# Designing a minibinder against an actinomycete HEAT repeat protein

This site, on a HEAT repeat domain-containing protein from Actinomycetes, posed a mixed chemical problem. Its tryptophans offered broad, greasy rings to cover, but they lay among arginines and a lysine, whose charges are costly to bury without partners. An 85-residue minibinder had to accommodate both, mainly with its second and third helices.

Target sequence: MGPRWLTRGRTRPGGRGREVAAVASSWGTTPRASIEAECARRGRAAVVEGCRELLRGGVVDADLVVALAGPSAARWLDPGREDRYWLRVWGARGLLWAWDDVAVPEVRAALSDESWRVREMCLKAVARNGVDDLLEDVLPLRDDAVPRVRSAASRAVAVLTAAQ

Starting binder sequence: QKKGKKTKKDREFERRIEKIKKKLEKALTTEEGKDEQVYINLAKEVMDILFEVEDEESPQAEAFAISLSNLNQQIAIALAALAAA

All structures and binding outcomes described here were computed, and none was measured in a laboratory. Each mutant carried a single edit to the current lead, which at first was the starting binder.

## Phenylalanine in place of Asn72

Binder Asn72, on helix 3, lay against target Trp27 and Gly70 and hydrogen-bonded to Ser72 and the backbones of Ala69 and Ser72. Phenylalanine was predicted to impair binding and was dropped. The ring reached target Trp76 but kept none of the old contacts, and binder Lys44 lost its hold on that tryptophan. The new packing apparently did not repay these losses.

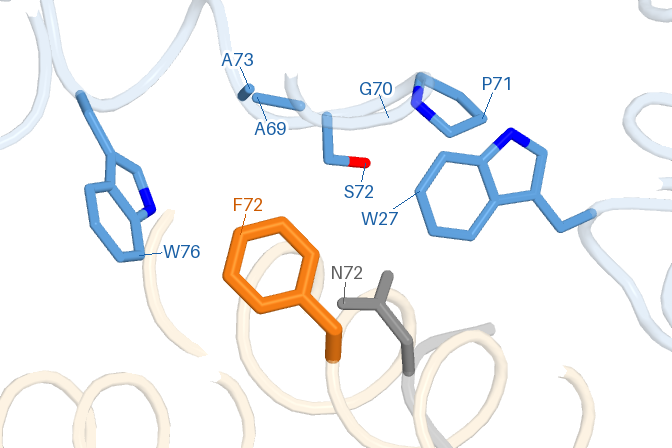
Phenylalanine in place of binder Asn72 near target Trp27, Ser72 and Trp76, with the old side chain gray, the new one orange and target residues blue. The close-ups each come from a single predicted structure, whose polar contacts are dashed; a bond that most other predictions lack is treated as absent in the text.

## Arginine in place of Ala65

Binder Ala65, on helix 3, rested on target Thr30. Against the target, the arginine mutant was predicted to perform on par with the current lead, so alanine stayed. Arginine touched the same threonine and found no charged partner, while gains and losses elsewhere may have offset each other.

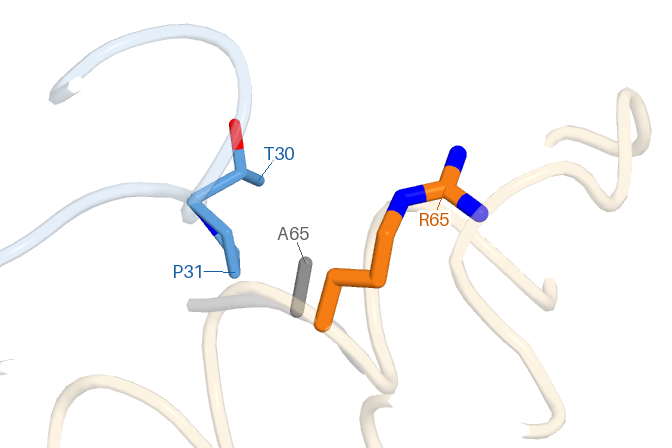
Arginine in place of binder Ala65, with target Thr30 and Pro31.

## Glutamine in place of Ile40

On helix 2, binder Ile40 packed against target Trp76 and Arg81. In predicted binding, the glutamine mutant was impaired, and it was set aside. Glutamine only grazed these residues, suggesting that a polar amide was a poor substitute for hydrocarbon against the tryptophan ring.

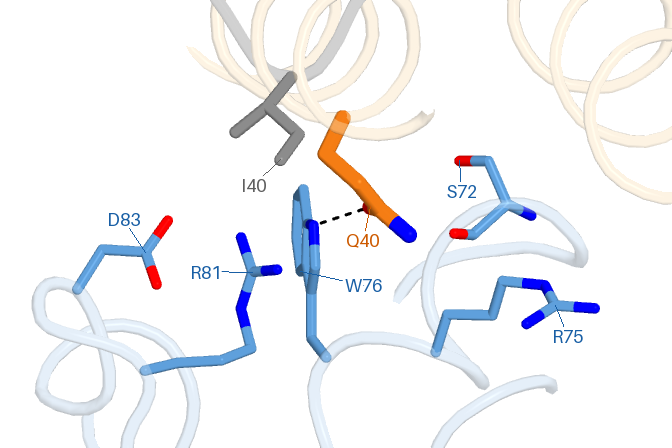
Glutamine in place of binder Ile40, with target Arg75, Trp76 and Arg81.

## Phenylalanine in place of Ala43

Binder Ala43, on helix 2, scarcely reached target Ser72 and Trp76. Phenylalanine was predicted to improve binding, and this mutant became the current lead. The ring settled against target Ser72, Ala73, Trp76 and Trp90. It seemed to occupy space that alanine had left empty, outweighing the loss of binder Asn72's hydrogen bonds to target Ser72.

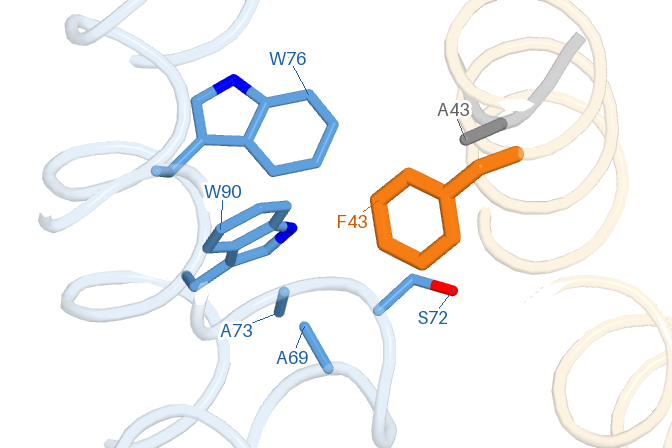
Phenylalanine in place of binder Ala43, with target Ser72, Ala73, Trp76 and Trp90.

## Glutamate in place of Ala65

Binder Ala65 still sat against target Thr30. The glutamate mutant was predicted to perform about as well as the current lead and was not kept. Glutamate also touched target Pro31, and binder Asn72 regained hydrogen bonding to target Ser72. With either charge tolerated, position 65 looked like a permissive edge of the interface.

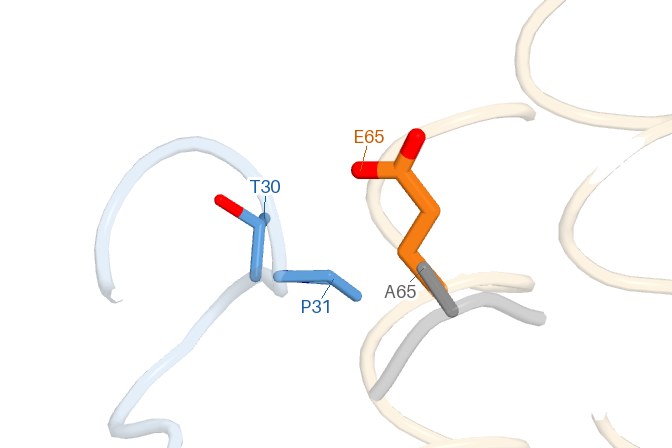
Glutamate in place of binder Ala65, with target Thr30 and Pro31.

## Histidine in place of Leu79

Late in helix 3, binder Leu79 leaned on target Arg75. Modelled binding was weaker with histidine, so leucine remained. Histidine kept the packing and added a hydrogen bond to Arg75, while binder Glu54 lost contact with target Trp97. The contacts did not clearly explain the decline, though a hydrogen bond that must compete with water can be worth little.

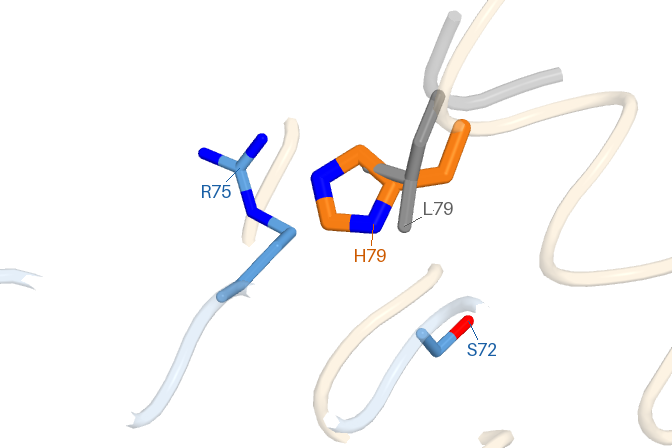
Histidine in place of binder Leu79, with target Ser72 and Arg75.

## Glutamate in place of Asp55

Binder Asp55, in the loop after helix 2, packed against target Lys124 and formed a salt bridge with it. Glutamate was expected to weaken binding and was discarded. The bridge survived, but the longer side chain brought its negative charge close to target Glu120, making repulsion a likely cause.

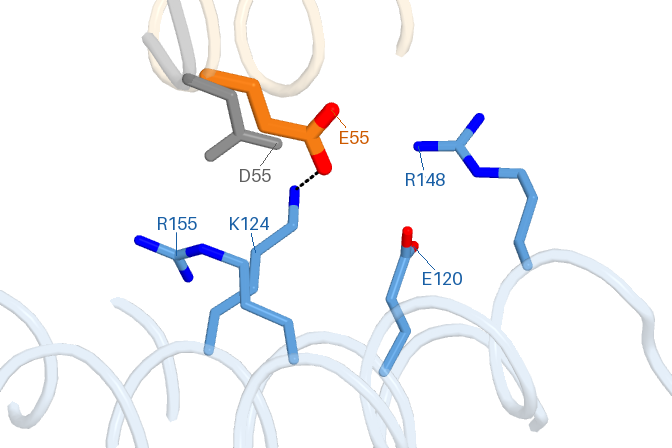
Glutamate in place of binder Asp55, with target Glu120 and Lys124.

## Alanine in place of Ile77

Binder Ile77, on helix 3, only brushed target Met1. The alanine mutant was predicted to match the current lead, which stayed unchanged. Alanine made no lasting contact with the target, and despite some shifts elsewhere, the position seemed to contribute little.

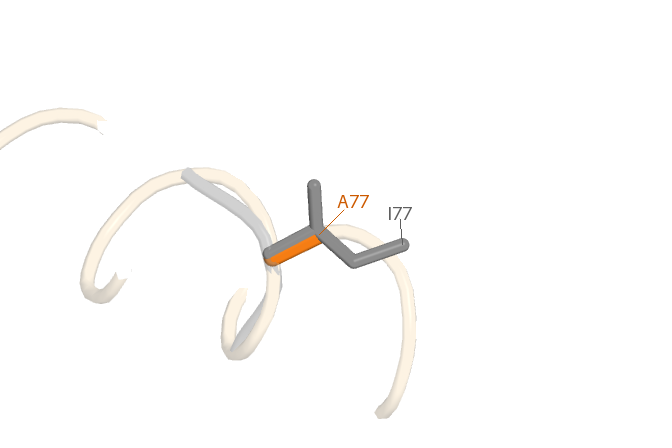
Alanine in place of binder Ile77, with the old binder laid onto the new pose and no target residue near enough to draw.

## Tryptophan in place of Phe43

Binder Phe43 lay against target Ser72, Ala73, Trp76 and Trp90. Predicted binding was severely impaired with tryptophan, and the edit was dropped. The larger ring kept Trp76 and Trp90 and reached Trp86, but left Ser72 and Ala73. Binder Ile40 and Lys44 also lost packing on target Trp76 and Asp83, respectively. The indole was probably too bulky to fit without disturbing its neighbors.

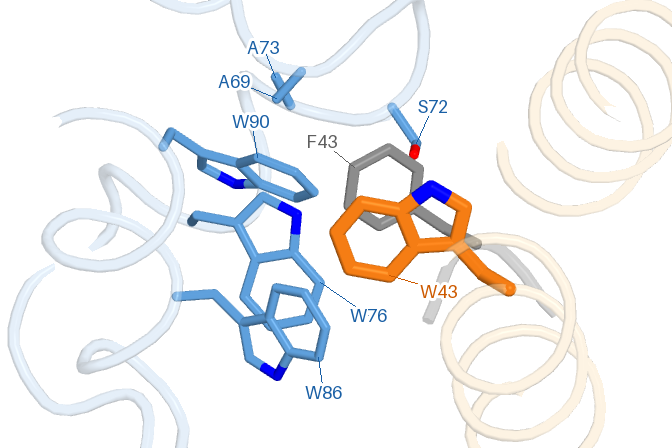
Tryptophan in place of binder Phe43, with target Ala73, Trp76, Trp86 and Trp90.

## Glutamine in place of Met47

Midway along helix 2, binder Met47 packed on target Trp27 and Trp86. Glutamine was predicted to strengthen binding, and the mutant, still carrying Phe43, became the current lead. Glutamine gave up Trp27 but kept Trp86, and hydrogen-bonded to target Trp90, Arg93 and the Ala69 backbone, which binder Asn72 released. An amide both donates and accepts hydrogen bonds, so it likely satisfied polar groups among the rings that methionine could not.

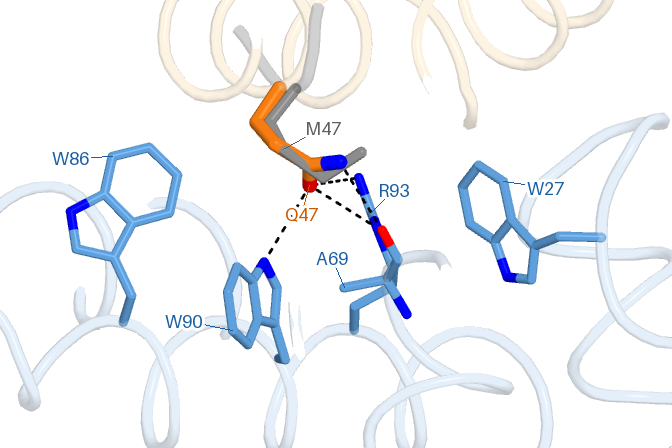
Glutamine in place of binder Met47, with target Ala69, Trp86, Trp90 and Arg93.

## Alanine in place of Ser69

Binder Ser69, on helix 3, touched target Trp27 and hydrogen-bonded to the Thr29 backbone. The alanine mutant was computed to perform level with the current lead, and serine was retained. Alanine kept the Trp27 contact without the hydrogen bond, suggesting that the hydroxyl added little.

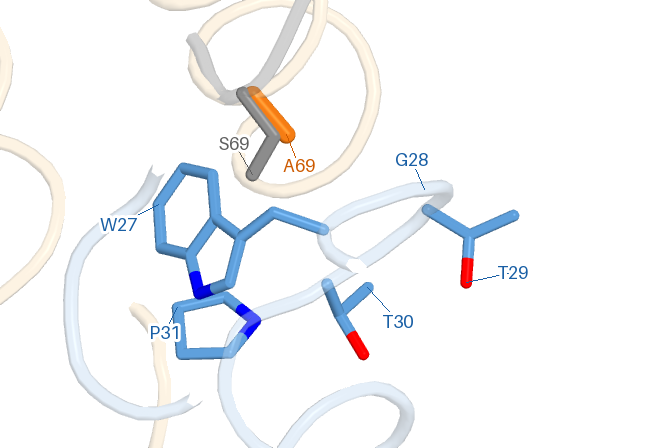
Alanine in place of binder Ser69, with target Trp27 and Thr29.

## Leucine in place of Asn70

Binder Asn70, on helix 3, made only glancing contact with target Gly28. Expected binding was essentially unchanged with leucine, which was not adopted. Leucine found no stable partner on the target, so its hydrophobic surface presumably had nothing there to cover.

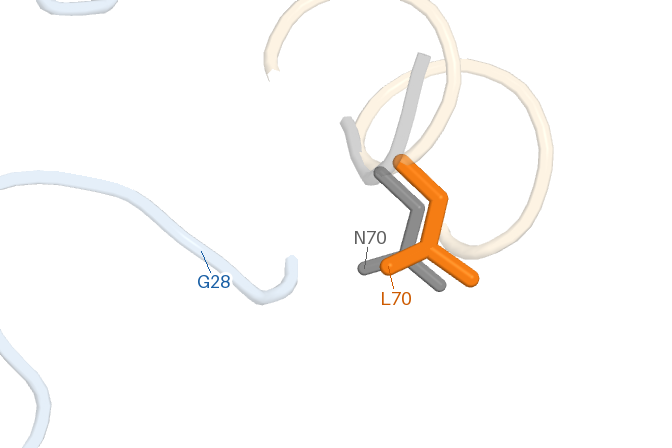
Leucine in place of binder Asn70, with target Gly28.

## Threonine in place of Asp55

In the current lead, binder Asp55 packed on target Leu96 and Lys124 and kept its salt bridge to the lysine. Threonine made no real difference to modelled binding, and aspartate stayed. Threonine preserved the packing and hydrogen-bonded to Lys124. Elsewhere, binder Glu54 gained a hydrogen bond to target Trp97, and binder Glu57 lost its bridge to target Arg128. Taken with the glutamate mutant, this suggested that a short polar side chain mattered more than charge.

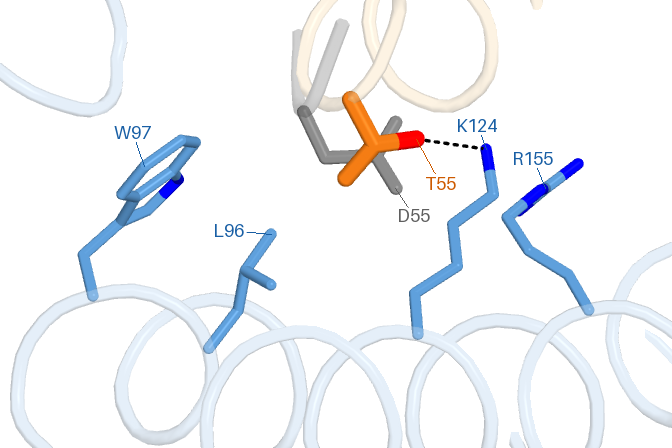
Threonine in place of binder Asp55, with target Leu96, Trp97 and Lys124.

## Methionine in place of Ile40

Binder Ile40 now rested on target Trp76 alone. The methionine mutant was predicted to bind about as well as the current lead and was not carried forward. Methionine held Trp76 and also reached target Arg75. Unlike glutamine, it preserved nonpolar packing, which appeared more important than the side chain's exact shape.

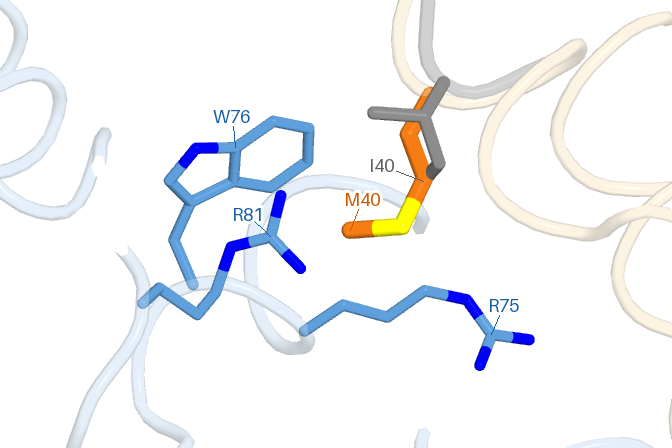
Methionine in place of binder Ile40, with target Arg75 and Trp76.

## Tryptophan in place of Phe51

Binder Phe51, on helix 2, nestled among target Trp86, Val89, Trp90, Arg93 and Met121, and its backbone hydrogen-bonded to Lys124. Predicted binding was impaired with tryptophan, so phenylalanine remained. The indole kept most of these contacts but exchanged Trp90 for Arg117. The pocket probably suited the smaller ring better.

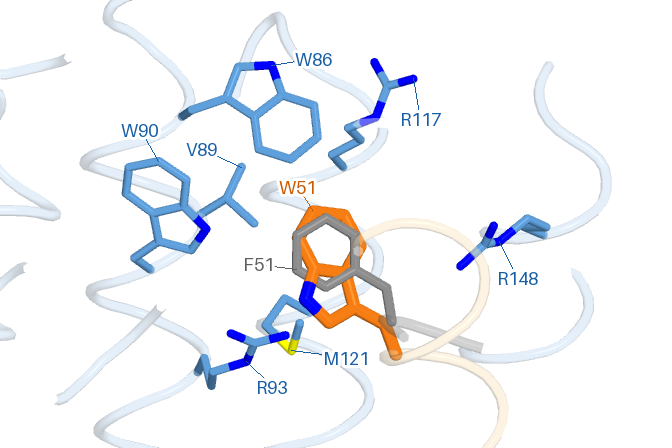
Tryptophan in place of binder Phe51, with target Trp86, Trp90, Arg117 and Met121.

## Glutamate in place of Ala76

Binder Ala76, on helix 3, sat against target Pro71. Glutamate was predicted to leave binding much as it was, and the edit was not kept. It retained Pro71, hydrogen-bonded to the side chain and backbone of target Ser72, and formed a salt bridge with Arg75. These bonds may only have repaid the cost of drawing a carboxylate out of water.

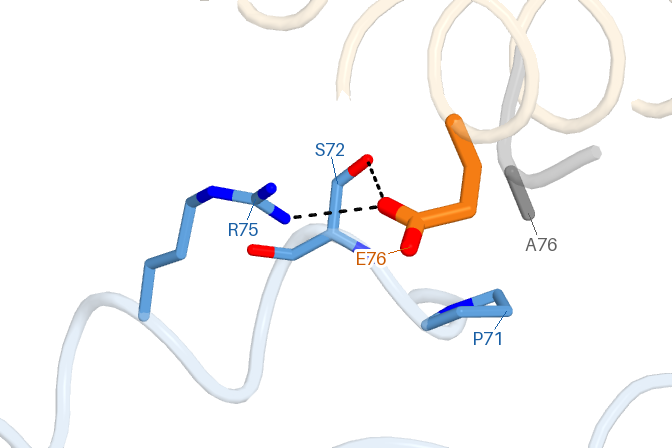
Glutamate in place of binder Ala76, with target Pro71, Ser72 and Arg75.

## Glutamine in place of Phe43

Binder Phe43 still packed on target Ser72, Ala73, Trp76 and Trp90. The glutamine mutant was predicted to perform on par with the current lead, and phenylalanine stayed. Glutamine traded that packing for a hydrogen bond to Ser72, while binder Leu50 regained contact with target Trp27. An aromatic ring thus seemed dispensable, at least with binder Gln47 present, provided that a moderately sized side chain engaged the target.

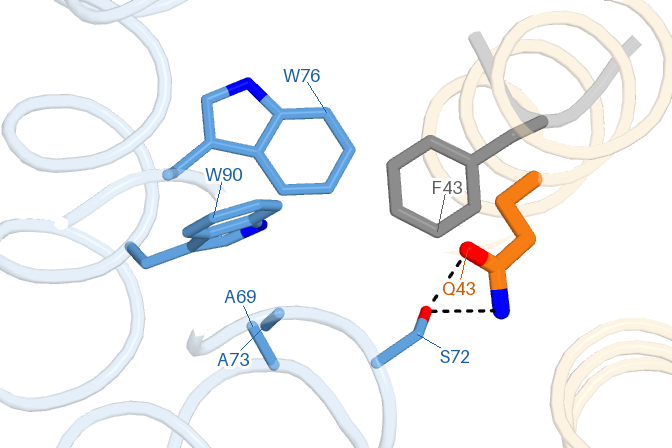
Glutamine in place of binder Phe43, with target Ser72, Trp76 and Trp90.

## Leucine in place of Ala76

Binder Ala76 again had target Pro71 as its partner. Modelled binding was far weaker with leucine, and the edit was rejected. Leucine also packed on Pro71, and the contacts did not explain so large a drop. Since glutamate was tolerated, size alone was an unlikely cause; a branched, nonpolar group may have fitted poorly beside target Ser72.

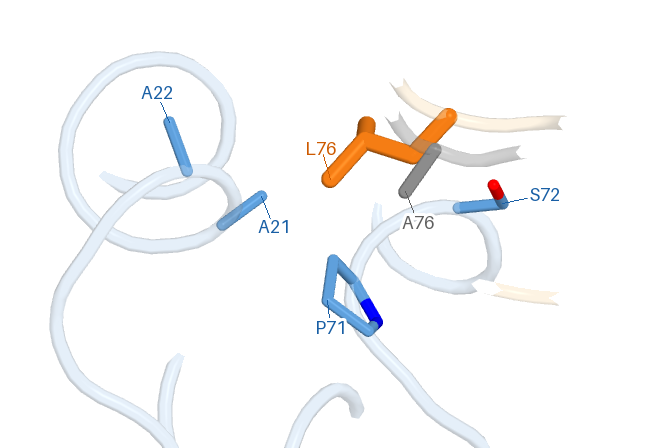
Leucine in place of binder Ala76, with target Ala22, Pro71 and Ser72.

## The final design

The best design overall carried phenylalanine in place of Ala43 and glutamine in place of Met47. It was predicted to bind far better than the starting binder, and its interface was modelled with confidence.

Final binder sequence: QKKGKKTKKDREFERRIEKIKKKLEKALTTEEGKDEQVYINLFKEVQDILFEVEDEESPQAEAFAISLSNLNQQIAIALAALAAA

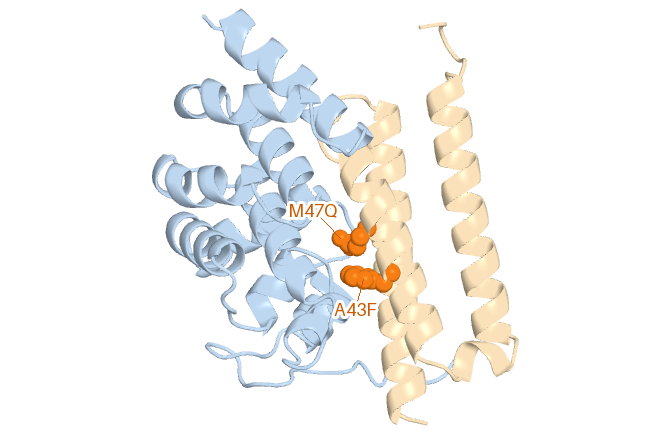
The whole final complex, with the target pale blue, the binder pale orange and the side chains that differ from the start as orange spheres.

## What this target wants from a binder

The predictions favored an interface carried by binder helix 2, laid across target Trp76, Trp86 and Trp90. They preferred a nonpolar side chain at binder position 40, either isoleucine or methionine, and phenylalanine or glutamine at 43. Position 47 favored glutamine, whose amide could reach the polar groups among the rings, and 51 favored phenylalanine.

Around this core, binder Glu36, Asp48, Glu52, Glu54 and Glu57 paired with target Arg75, Arg117, Arg148, Arg93 and Arg128, respectively, and binder Lys44 paired with target Asp83. These positions were never edited, so their individual worth remained unknown. Binder position 55 did best in the predictions with a short polar partner for target Lys124.

On binder helix 3, the predictions supported asparagine at 72, alanine or glutamate at 76 and leucine at 79, while 65, 69, 70 and 77 tolerated the edits tried. They argued most strongly against tryptophan at 43 and leucine at 76, and also against glutamine at 40, tryptophan at 51, glutamate at 55, phenylalanine at 72 and histidine at 79. Extra bulk or an added hydrogen bond did not by itself ensure better predicted binding.